Changing an antibody Fv against a tail assembly chaperone

The target is the tail assembly chaperone E/41/14-like protein from Hyphomicrobiales, possibly a single domain of it: MSDTVTVALSKPITHEGKTVSELVFNEATVGDACLADSVKGETSKILAILSGMSGQPMPLLMKLSFPDFNKVVDATVPLMGELQQQSDGSMP

The starting antibody, numbered sequentially along each chain: VH: QVQLKESGPGLVAPSQSLSITCTVSGFSLTDHNFHWVRQPPGKGLEWLGMMFESGTLYYNSALKSRLSISKDNSKSQVFLKMNSLQTDDTAMYYCASYNYYYPGGIRYWGQGTSVTVSS VL: DIVMTQSPSSLAMSVGQKVTMNCKSSQSGFLVFLLRYLFAWYQQKPGQSPKLLIYFASTRDSGVPDRFIGSGSGTDFTLTISSVEAEDLADYFCQQKLSYPLTFGGGTKVEIK

Predicted structure:
Amino acid sequence: MSDTVTVALSKPITHEGKTVSELVFNEATVGDACLADSVKGETSKILAILSGMSGQPMPLLMKLSFPDFNKVVDATVPLMGELQQQSDGSMP
Amino acid sequence: QVQLKESGPGLVAPSQSLSITCTVSGFSLTDHNFHWVRQPPGKGLEWLGMMFESGTLYYNSALKSRLSISKDNSKSQVFLKMNSLQTDDTAMYYCASYNYYYPGGIRYWGQGTSVTVSS
Amino acid sequence: DIVMTQSPSSLAMSVGQKVTMNCKSSQSGFLVFLLRYLFAWYQQKPGQSPKLLIYFASTRDSGVPDRFIGSGSGTDFTLTISSVEAEDLADYFCQQKLSYPLTFGGGTKVEIK
């Protein structure tokens, strides 16, 4: 299965006694995208989708350093392919 | 000091293969991702593909059947192979990279190597 | 593939004038809001490799003069040179990193008259 991505963190993150040094992301689902509908703010929407894709709680992901956050976003964008569909109603 | 330098064949006959080597200094290949981009004379930039530091690959879907990207960490080299070249593959070929401490666009570019496909 | 449409294709300006160029993405769908974070501008002077100017749509890369101003969100983005200088003679390209394949705009050629 080539539809998962593992991202090693430069700075491990901890929330409620749980420490992780890597995150594993599955291909995004419509359910993951729906998580973003219930939060405000662009960064929070990104984290909500990543939370669904990784099974990790948002408070843990909020501990990511900026470089690790950027690494995660870059690595996971390909897993969001179906959520980025171009529609006929879009301007060219 | 980060440096990327492409080395390629210059002239290639139609239907033959292209191999380009990007030699990297100033950082480890295991900490960065790499992109290949080409530019036909007088035209814009076309992304060919990339390799994440993990070795995970993505290719431009229009060219995927003809492309192969690989690396050799011990030699600090990243490679592009393209098969079945035609005259419209004539372009300047760039390797490019960035690390996540300085996020955003693609900050490091090689000087490029010119490839001409002619019979 | 996502088409990045730049306008104008070329322009000529006198030193000190304001230059404005636009880039519109055909990207659509739920994640369009991410495009601002995965959008960049590049400068390419004659005979040179591309150089990163702006990332995250509006953040200048290190060493980029304050006259270069990136703006926009959604699918519409703008690069402004507030007071153009002779050394700004170049092609300018936008780029998106949200959808694969990564794509660049066709470019805007800025000439100094």
């Amino acid at each position: 299965m080539s539809d998962t991505v593992t991202v090693a963190l430069s700075k491990p993150i901890t929330h409620e006694g749980k420490t992780v040094s890597e995150l594993v992301f599955n291909e995004a689902t419509v359910g993951d995208a729906c998580l973003a509908d219930s939060v405000k703010g662009e960064t929070s929407k990104i984290l909500a989708i990543l939370s669904g894709m990784s099974g990790q709680p948002m408070p843990l992901l909020m501990k990511l350093s900026f470089p690790d956050f950027n690494k995660v976003v870059d690595a996971t964008v390909p897993l969001m392919g179906e959520l980025q569909q171009q529609s006929d109603g879009s301007m060219p | 000091q980060v440096q990327l330098k492409e080395s390629g064949p210059g002239l290639v006959a139609p239907s033959q293969s292209l191999s380009i080597t990007c030699t990297v200094s100033g950082f480890s290949l295991t900490d960065h991702n790499f992109h290949w981009v080409r530019q036909p004379p007088g035209k814009g930039l076309e992304w060919l593909g990339m390799m994440f530091e993990s070795g995970t690959l993505y290719y431009n879907s229009a060219l995927k059947s003809r492309l192969s990207i690989s690396k050799d960490n011990s030699k600090s080299q990243v490679f592009l192979k393209m098969n079945s070249l035609q005259t419209d593959d004539t372009a300047m070929y760039y390797c490019a990279s960035y690390n996540y401490y300085y996020p955003g666009g693609i900050r490091y570019w090689g000087q490029g190597t010119s490839v001409t496909v002619s019979s | 593939d996502i088409v990045m449409t730049q306008s104008p294709s070329s322009l000529a300006m006198s030193v000190g004038q304001k230059v404005t160029m636009n880039c519109k993405s055909s990207q659509s769908g739920f994640l369009v809001f991410l495009l601002r974070y995965l959008f960049a501008w590049y400068q390419q002077k004659p005979g040179q490799s591309p150089k990163l100017l702006i990332y995250f749509a509006s953040t200048r890369d290190s060493g980029v003069p304050d006259r270069f101003i990136g703006s926009g969100s959604g699918t519409d983005f703008t690069l402004t040179i507030s007071s153009v200088e002779a050394e700004d003679l170049a092609d300018y390209f936008c780029q998106q990193k949200l959808s694969y394949p990564l794509t660049f705009g066709g470019g805007t050629k800025v000439e100094i008259k």

All structures and binding changes here are computed predictions, not measurements.

What happens when heavy Tyr98Asn and light Phe30Leu are made together in the starting design?

Result: The pair is predicted to be damaging, and the starting design is kept. Heavy Tyr98 hydrogen-bonds to target Asp74 and rests against it, while light Phe30 touches target Ala33. The mutant cannot be placed reliably on the target, so its contacts are unknown and neither change can be singled out.

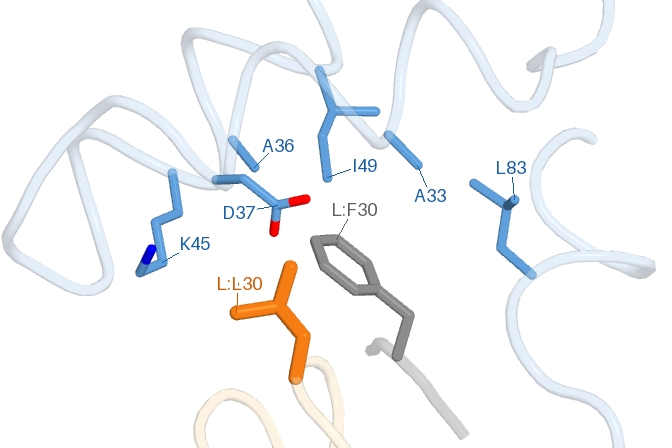
Light Phe30Leu is laid onto the earlier pose near target Ala33 and Ile49, with the old side chain gray, the new one orange and the target blue. Each close-up shows one of several predicted models, with close polar atoms joined by dashes; a bond that most other predictions lack is treated as absent in the text.

How does light Tyr37Arg compare with the starting design?

Result: Predicted affinity increases greatly, and this becomes the best design so far. Tyr37 hydrogen-bonded to target Glu42 and lay against Glu42 and Ile46. Arginine instead reaches target Phe69 and hydrogen-bonds to Asn70, so its long, flexible chain and polar tip may suit this neighboring patch. Elsewhere, light Phe30 gains target Ile49 and light Leu98 loses target Gln84.

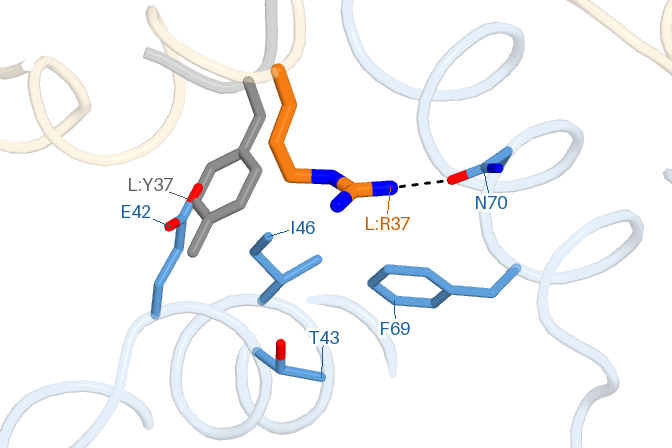
Light Tyr37Arg is shown with target Glu42, Ile46, Phe69 and Asn70.

What follows from combining light Arg37Asp with light Phe56Tyr?

Result: The combination is predicted to be severely damaging and is dropped. Both original residues met target Asn70, and the mutant has no trustworthy binding geometry. A short, negative aspartate might fall short of Asn70 and repel target Glu42, but its effect cannot be separated from that of Tyr56.

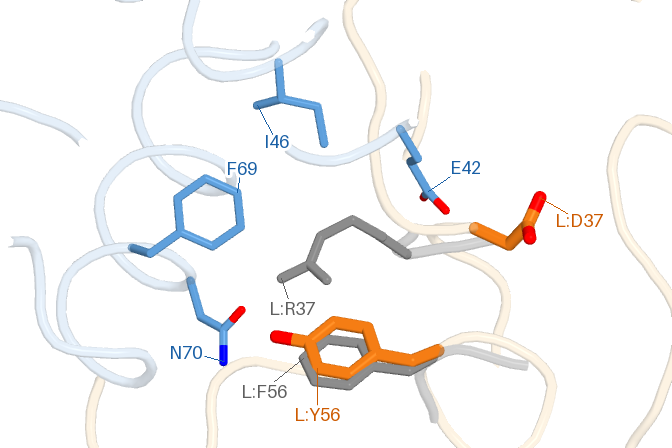
Light Arg37Asp and Phe56Tyr are laid onto the earlier pose beside target Glu42, Phe69 and Asn70.

What does light Phe30Leu do alone, with Arg37 in place?

Result: The change is predicted to be advantageous and is carried forward. Phe30 touched target Ala33, Ala36, Ile49 and Ser87, with a backbone hydrogen bond to Ser87. Leucine settles against target Val30 and Ala33 as the pose shifts, while light Leu31 loses target Gln84 and light Arg37 loses Phe69. A smaller hydrophobic group may fit this helix better. The gain casts suspicion on heavy Tyr98Asn in the first mutant, although the background differed.

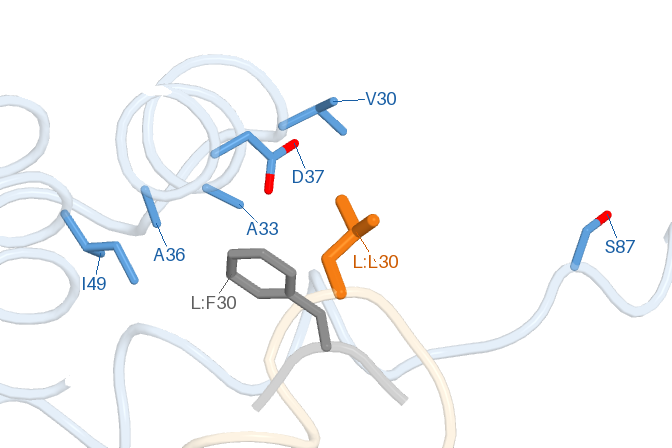
Light Phe30Leu is shown with target Val30, Ala33, Ile49 and Ser87.

With Leu30 present, what is the effect of the reversal light Arg37Tyr?

Result: Predicted affinity decreases sharply, so arginine stays. Its hydrogen bond to target Asn70 and contact with Val73 give way to tyrosine lying against Glu42 and Ile46. A new backbone hydrogen bond between light Leu30 and target Leu83 does not compensate. Arginine is thus favored over tyrosine in both backgrounds.

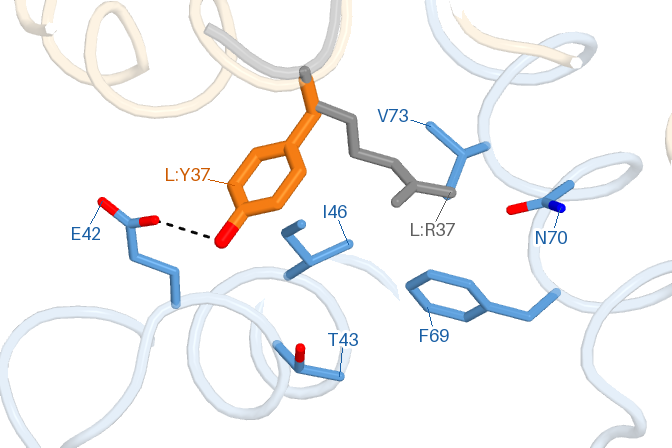
Light Arg37Tyr is shown with target Glu42, Ile46, Asn70 and Val73.

How does the next position respond to light Leu38Pro?

Result: This mutant is predicted to be very damaging and is discarded. Leu38 rested on target Val77, whereas proline makes no lasting contact. The pose moves: light Arg36 gains target Ile46, but light Leu30 leaves Val30 and Ala33, and light Phe33 leaves Lys45. Proline restricts the backbone and may distort the whole CDR-L1 loop.

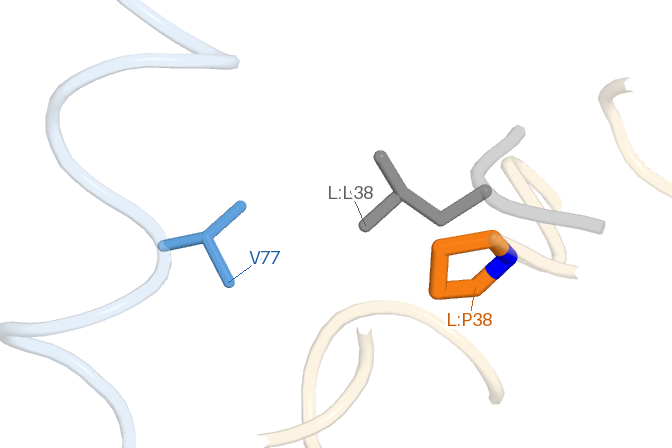
Light Leu38Pro is shown with target Val77.

What does the larger side chain of heavy Asn33Tyr do?

Result: It is predicted to be tolerated, with no clear gain, and is not kept. Asparagine had no stable target contact, and tyrosine only grazes target Lys71, Asp74 and Ala75. Heavy Tyr101 gains Lys71 while heavy Phe52 loses Asp74, which may amount to an even trade.

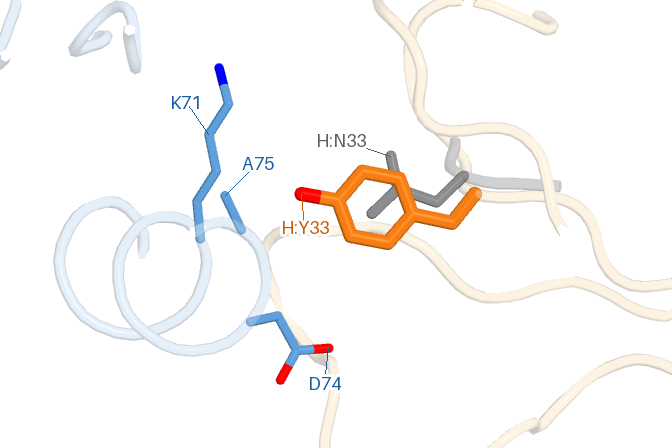
Heavy Asn33Tyr is shown with target Lys71, Asp74 and Ala75.

How does light Arg37Phe fare?

Result: Predicted affinity is about unchanged, and Arg37 remains. Phenylalanine exchanges target Asn70 and Val73 for Glu42 and Ile46. In a shifted pose, heavy Tyr101 hydrogen-bonds to target Ser10 and touches Lys71, while light Leu30 loses Val30. Those gains may compensate, so the Asn70 bond appears replaceable. The side chain's own contacts do not explain why phenylalanine does so much better than tyrosine.

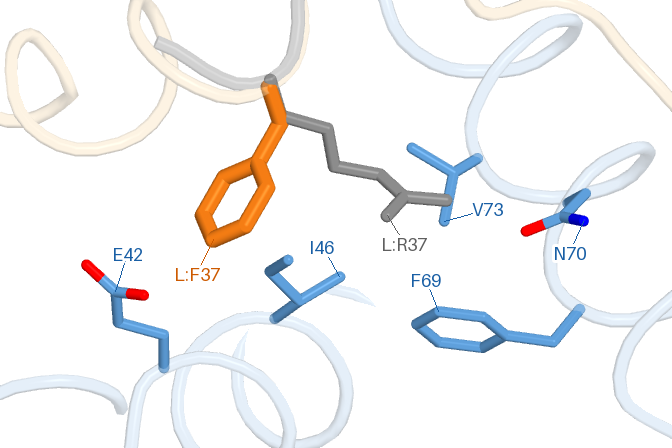
Light Arg37Phe is shown with target Glu42, Ile46, Asn70 and Val73.

What comes of removing a hydroxyl group with heavy Tyr58Phe?

Result: Predicted affinity decreases, and tyrosine is retained. Both rings lie against target Pro78, so the contacts leave the preference for the hydroxyl unexplained.

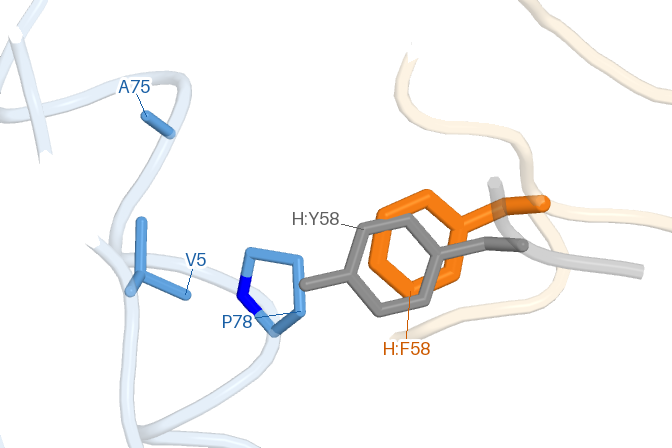
Heavy Tyr58Phe is shown with target Val5, Ala75 and Pro78.

What happens when a ring enters CDR-L1 through light Leu34Tyr?

Result: The change is predicted to be damaging, so leucine stays. Leucine touched target Ile46, and tyrosine adds Ile49 and Met80. Light Phe33 and Arg37 also gain contacts around target Ile46, but light Leu38 loses Val77. A bulky ring with a polar tip may fit this hydrophobic patch poorly despite touching more of it.

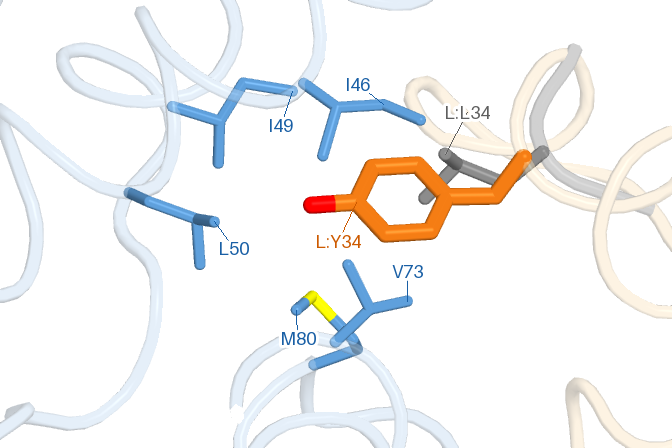
Light Leu34Tyr is shown with target Ile46, Ile49 and Met80.

What does adding a methyl group with light Gly29Ala do?

Result: Predicted affinity decreases, and the change is left behind. Glycine only brushed target Leu83. Alanine meets target Gln84 in an altered pose, and light Gln27 hydrogen-bonds to that residue's backbone. These additions do not account for the decline, but the loop may depend on glycine's backbone freedom.

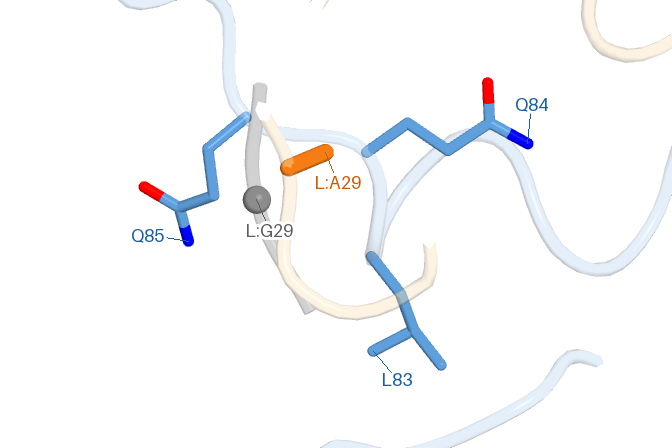
Light Gly29Ala is shown with target Leu83, Gln84 and Gln85.

How does heavy Phe52Ile compare with the best design so far?

Result: It is predicted to be damaging and is not adopted. The flat ring covered target Asp74 and Ala75, while the shorter, branched isoleucine holds no persistent contact. As the pose changes, heavy Tyr101 gains target Ser10 and Lys71, light Ser28 bonds to the Gln85 backbone, and light Leu30 loses Val30. The ring's reach probably matters more than hydrophobicity alone.

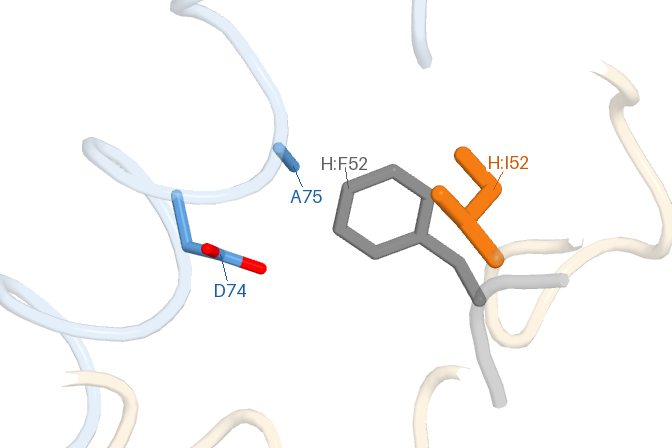
Heavy Phe52Ile is shown with target Asp74 and Ala75.

What is the joint effect of light Ser99His and light Tyr100Phe?

Result: The pair is predicted to be tolerated, but the best design so far stands. Serine's hydrogen bond to target Gln84 is replaced by histidine touching Gly81. Phenylalanine keeps tyrosine's contacts with target Val77 and Pro78, suggesting that the ring does the work, though opposing effects could be hidden.

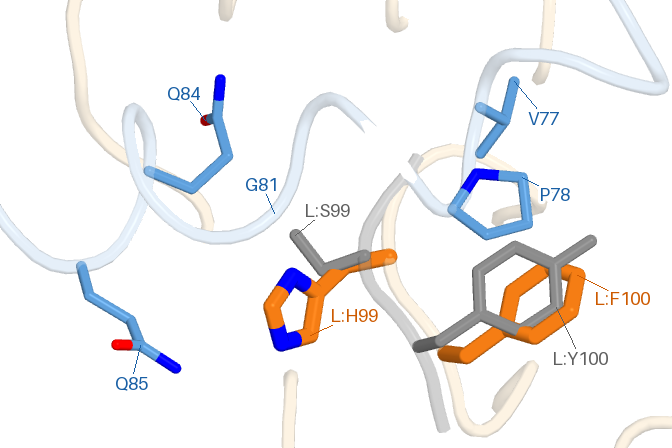
Light Ser99His and Tyr100Phe are shown with target Val77, Pro78, Gly81 and Gln84.

What about the larger ring of light Arg37Trp?

Result: Predicted affinity decreases, and arginine is kept. The pose shifts as tryptophan gives up target Asn70 and Val73, lies against Glu42 and Ile46, and hydrogen-bonds to Glu42. Like tyrosine, it does worse than phenylalanine, hinting that extra bulk or polarity on a ring is unhelpful here.

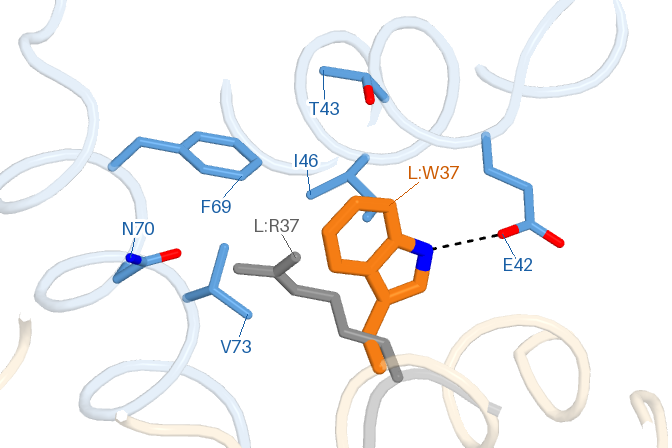
Light Arg37Trp is shown with target Glu42, Ile46, Asn70 and Val73.

What happens when heavy Leu29Val accompanies light Lys97Arg?

Result: Together they are predicted to be advantageous, giving a new best design so far. Neither residue at heavy position 29 has a lasting target contact. Light Arg97 preserves lysine's salt bridge to target Asp74, and light Phe33 gains Glu42. Arginine's broad charged group may pair better with the carboxylate, or valine may adjust the heavy loop; neither change is tested alone.

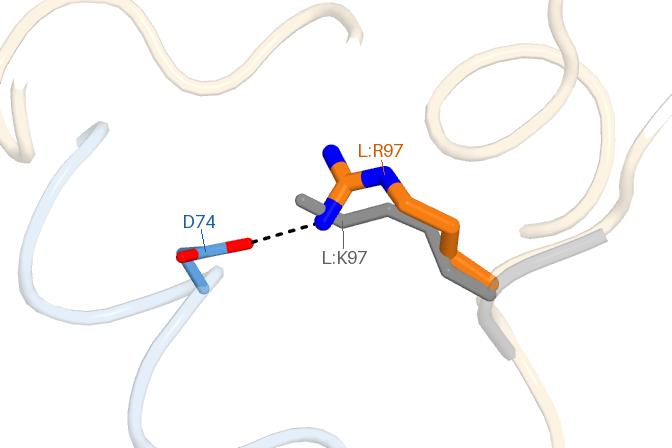
Light Lys97Arg is shown with target Asp74.

On this background, how does light Arg37Leu fare?

Result: Predicted affinity decreases steeply, and the mutant is set aside. Leucine loses the hydrogen bond to target Asn70 and only skims Ile46. Light Leu31 gains target Gln84, but light Leu30 loses Ala33. Leucine seems to offer neither arginine's reach nor phenylalanine's flat surface.

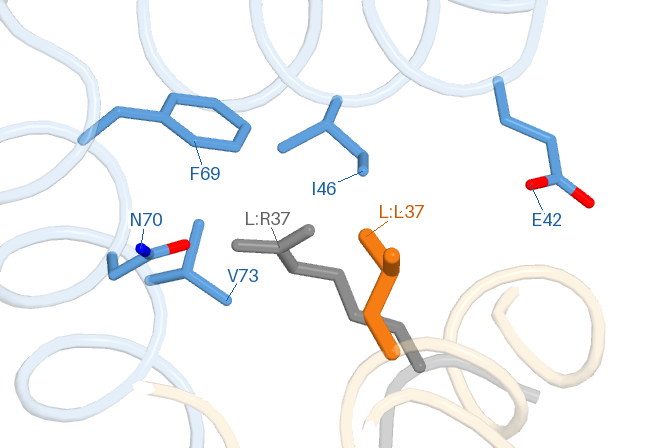
Light Arg37Leu is shown with target Glu42, Ile46 and Asn70.

The overall best design carries heavy Leu29Val and light Phe30Leu, Tyr37Arg and Lys97Arg. Its modelled interface is confident, and its predicted affinity is far above that of the start.

Its sequences are: VH: QVQLKESGPGLVAPSQSLSITCTVSGFSVTDHNFHWVRQPPGKGLEWLGMMFESGTLYYNSALKSRLSISKDNSKSQVFLKMNSLQTDDTAMYYCASYNYYYPGGIRYWGQGTSVTVSS VL: DIVMTQSPSSLAMSVGQKVTMNCKSSQSGLLVFLLRRLFAWYQQKPGQSPKLLIYFASTRDSGVPDRFIGSGSGTDFTLTISSVEAEDLADYFCQQRLSYPLTFGGGTKVEIK

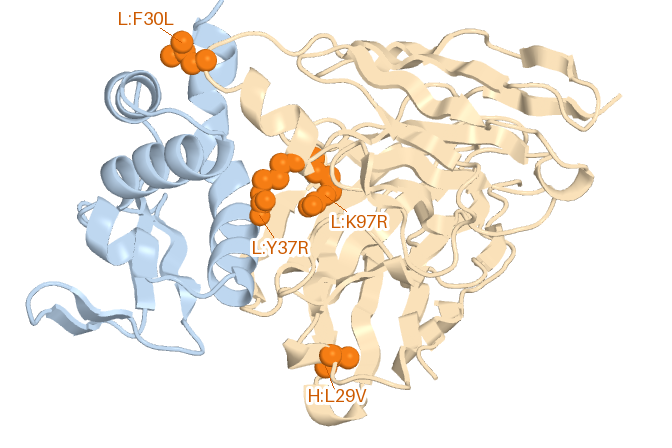
The whole final complex is shown with the target pale blue, the binder pale orange and the changed side chains as orange spheres.

What, then, does this target want from a binder? The predictions favor compact hydrophobic side chains in CDR-L1: light Leu30 at target Ala33, Leu34 at Ile46 and Leu38 near Val77. At light position 37 they favor arginine reaching target Asn70, with phenylalanine the only comparable alternative tried. Target Asp74 is held by a positive residue at light 97, a hydrogen bond from heavy Tyr98 and the ring of heavy Phe52, while target Pro78 meets rings at heavy 58, preferably tyrosine, and light 100. Salt bridges from light Arg36 to target Glu42 and heavy Glu53 to target Lys71 persist but are untested.

The predictions disfavor tyrosine, tryptophan or leucine at light 37, proline at light 38, tyrosine at light 34, alanine at light 29 and isoleucine at heavy 52. Added contacts alone are a poor guide to predicted affinity.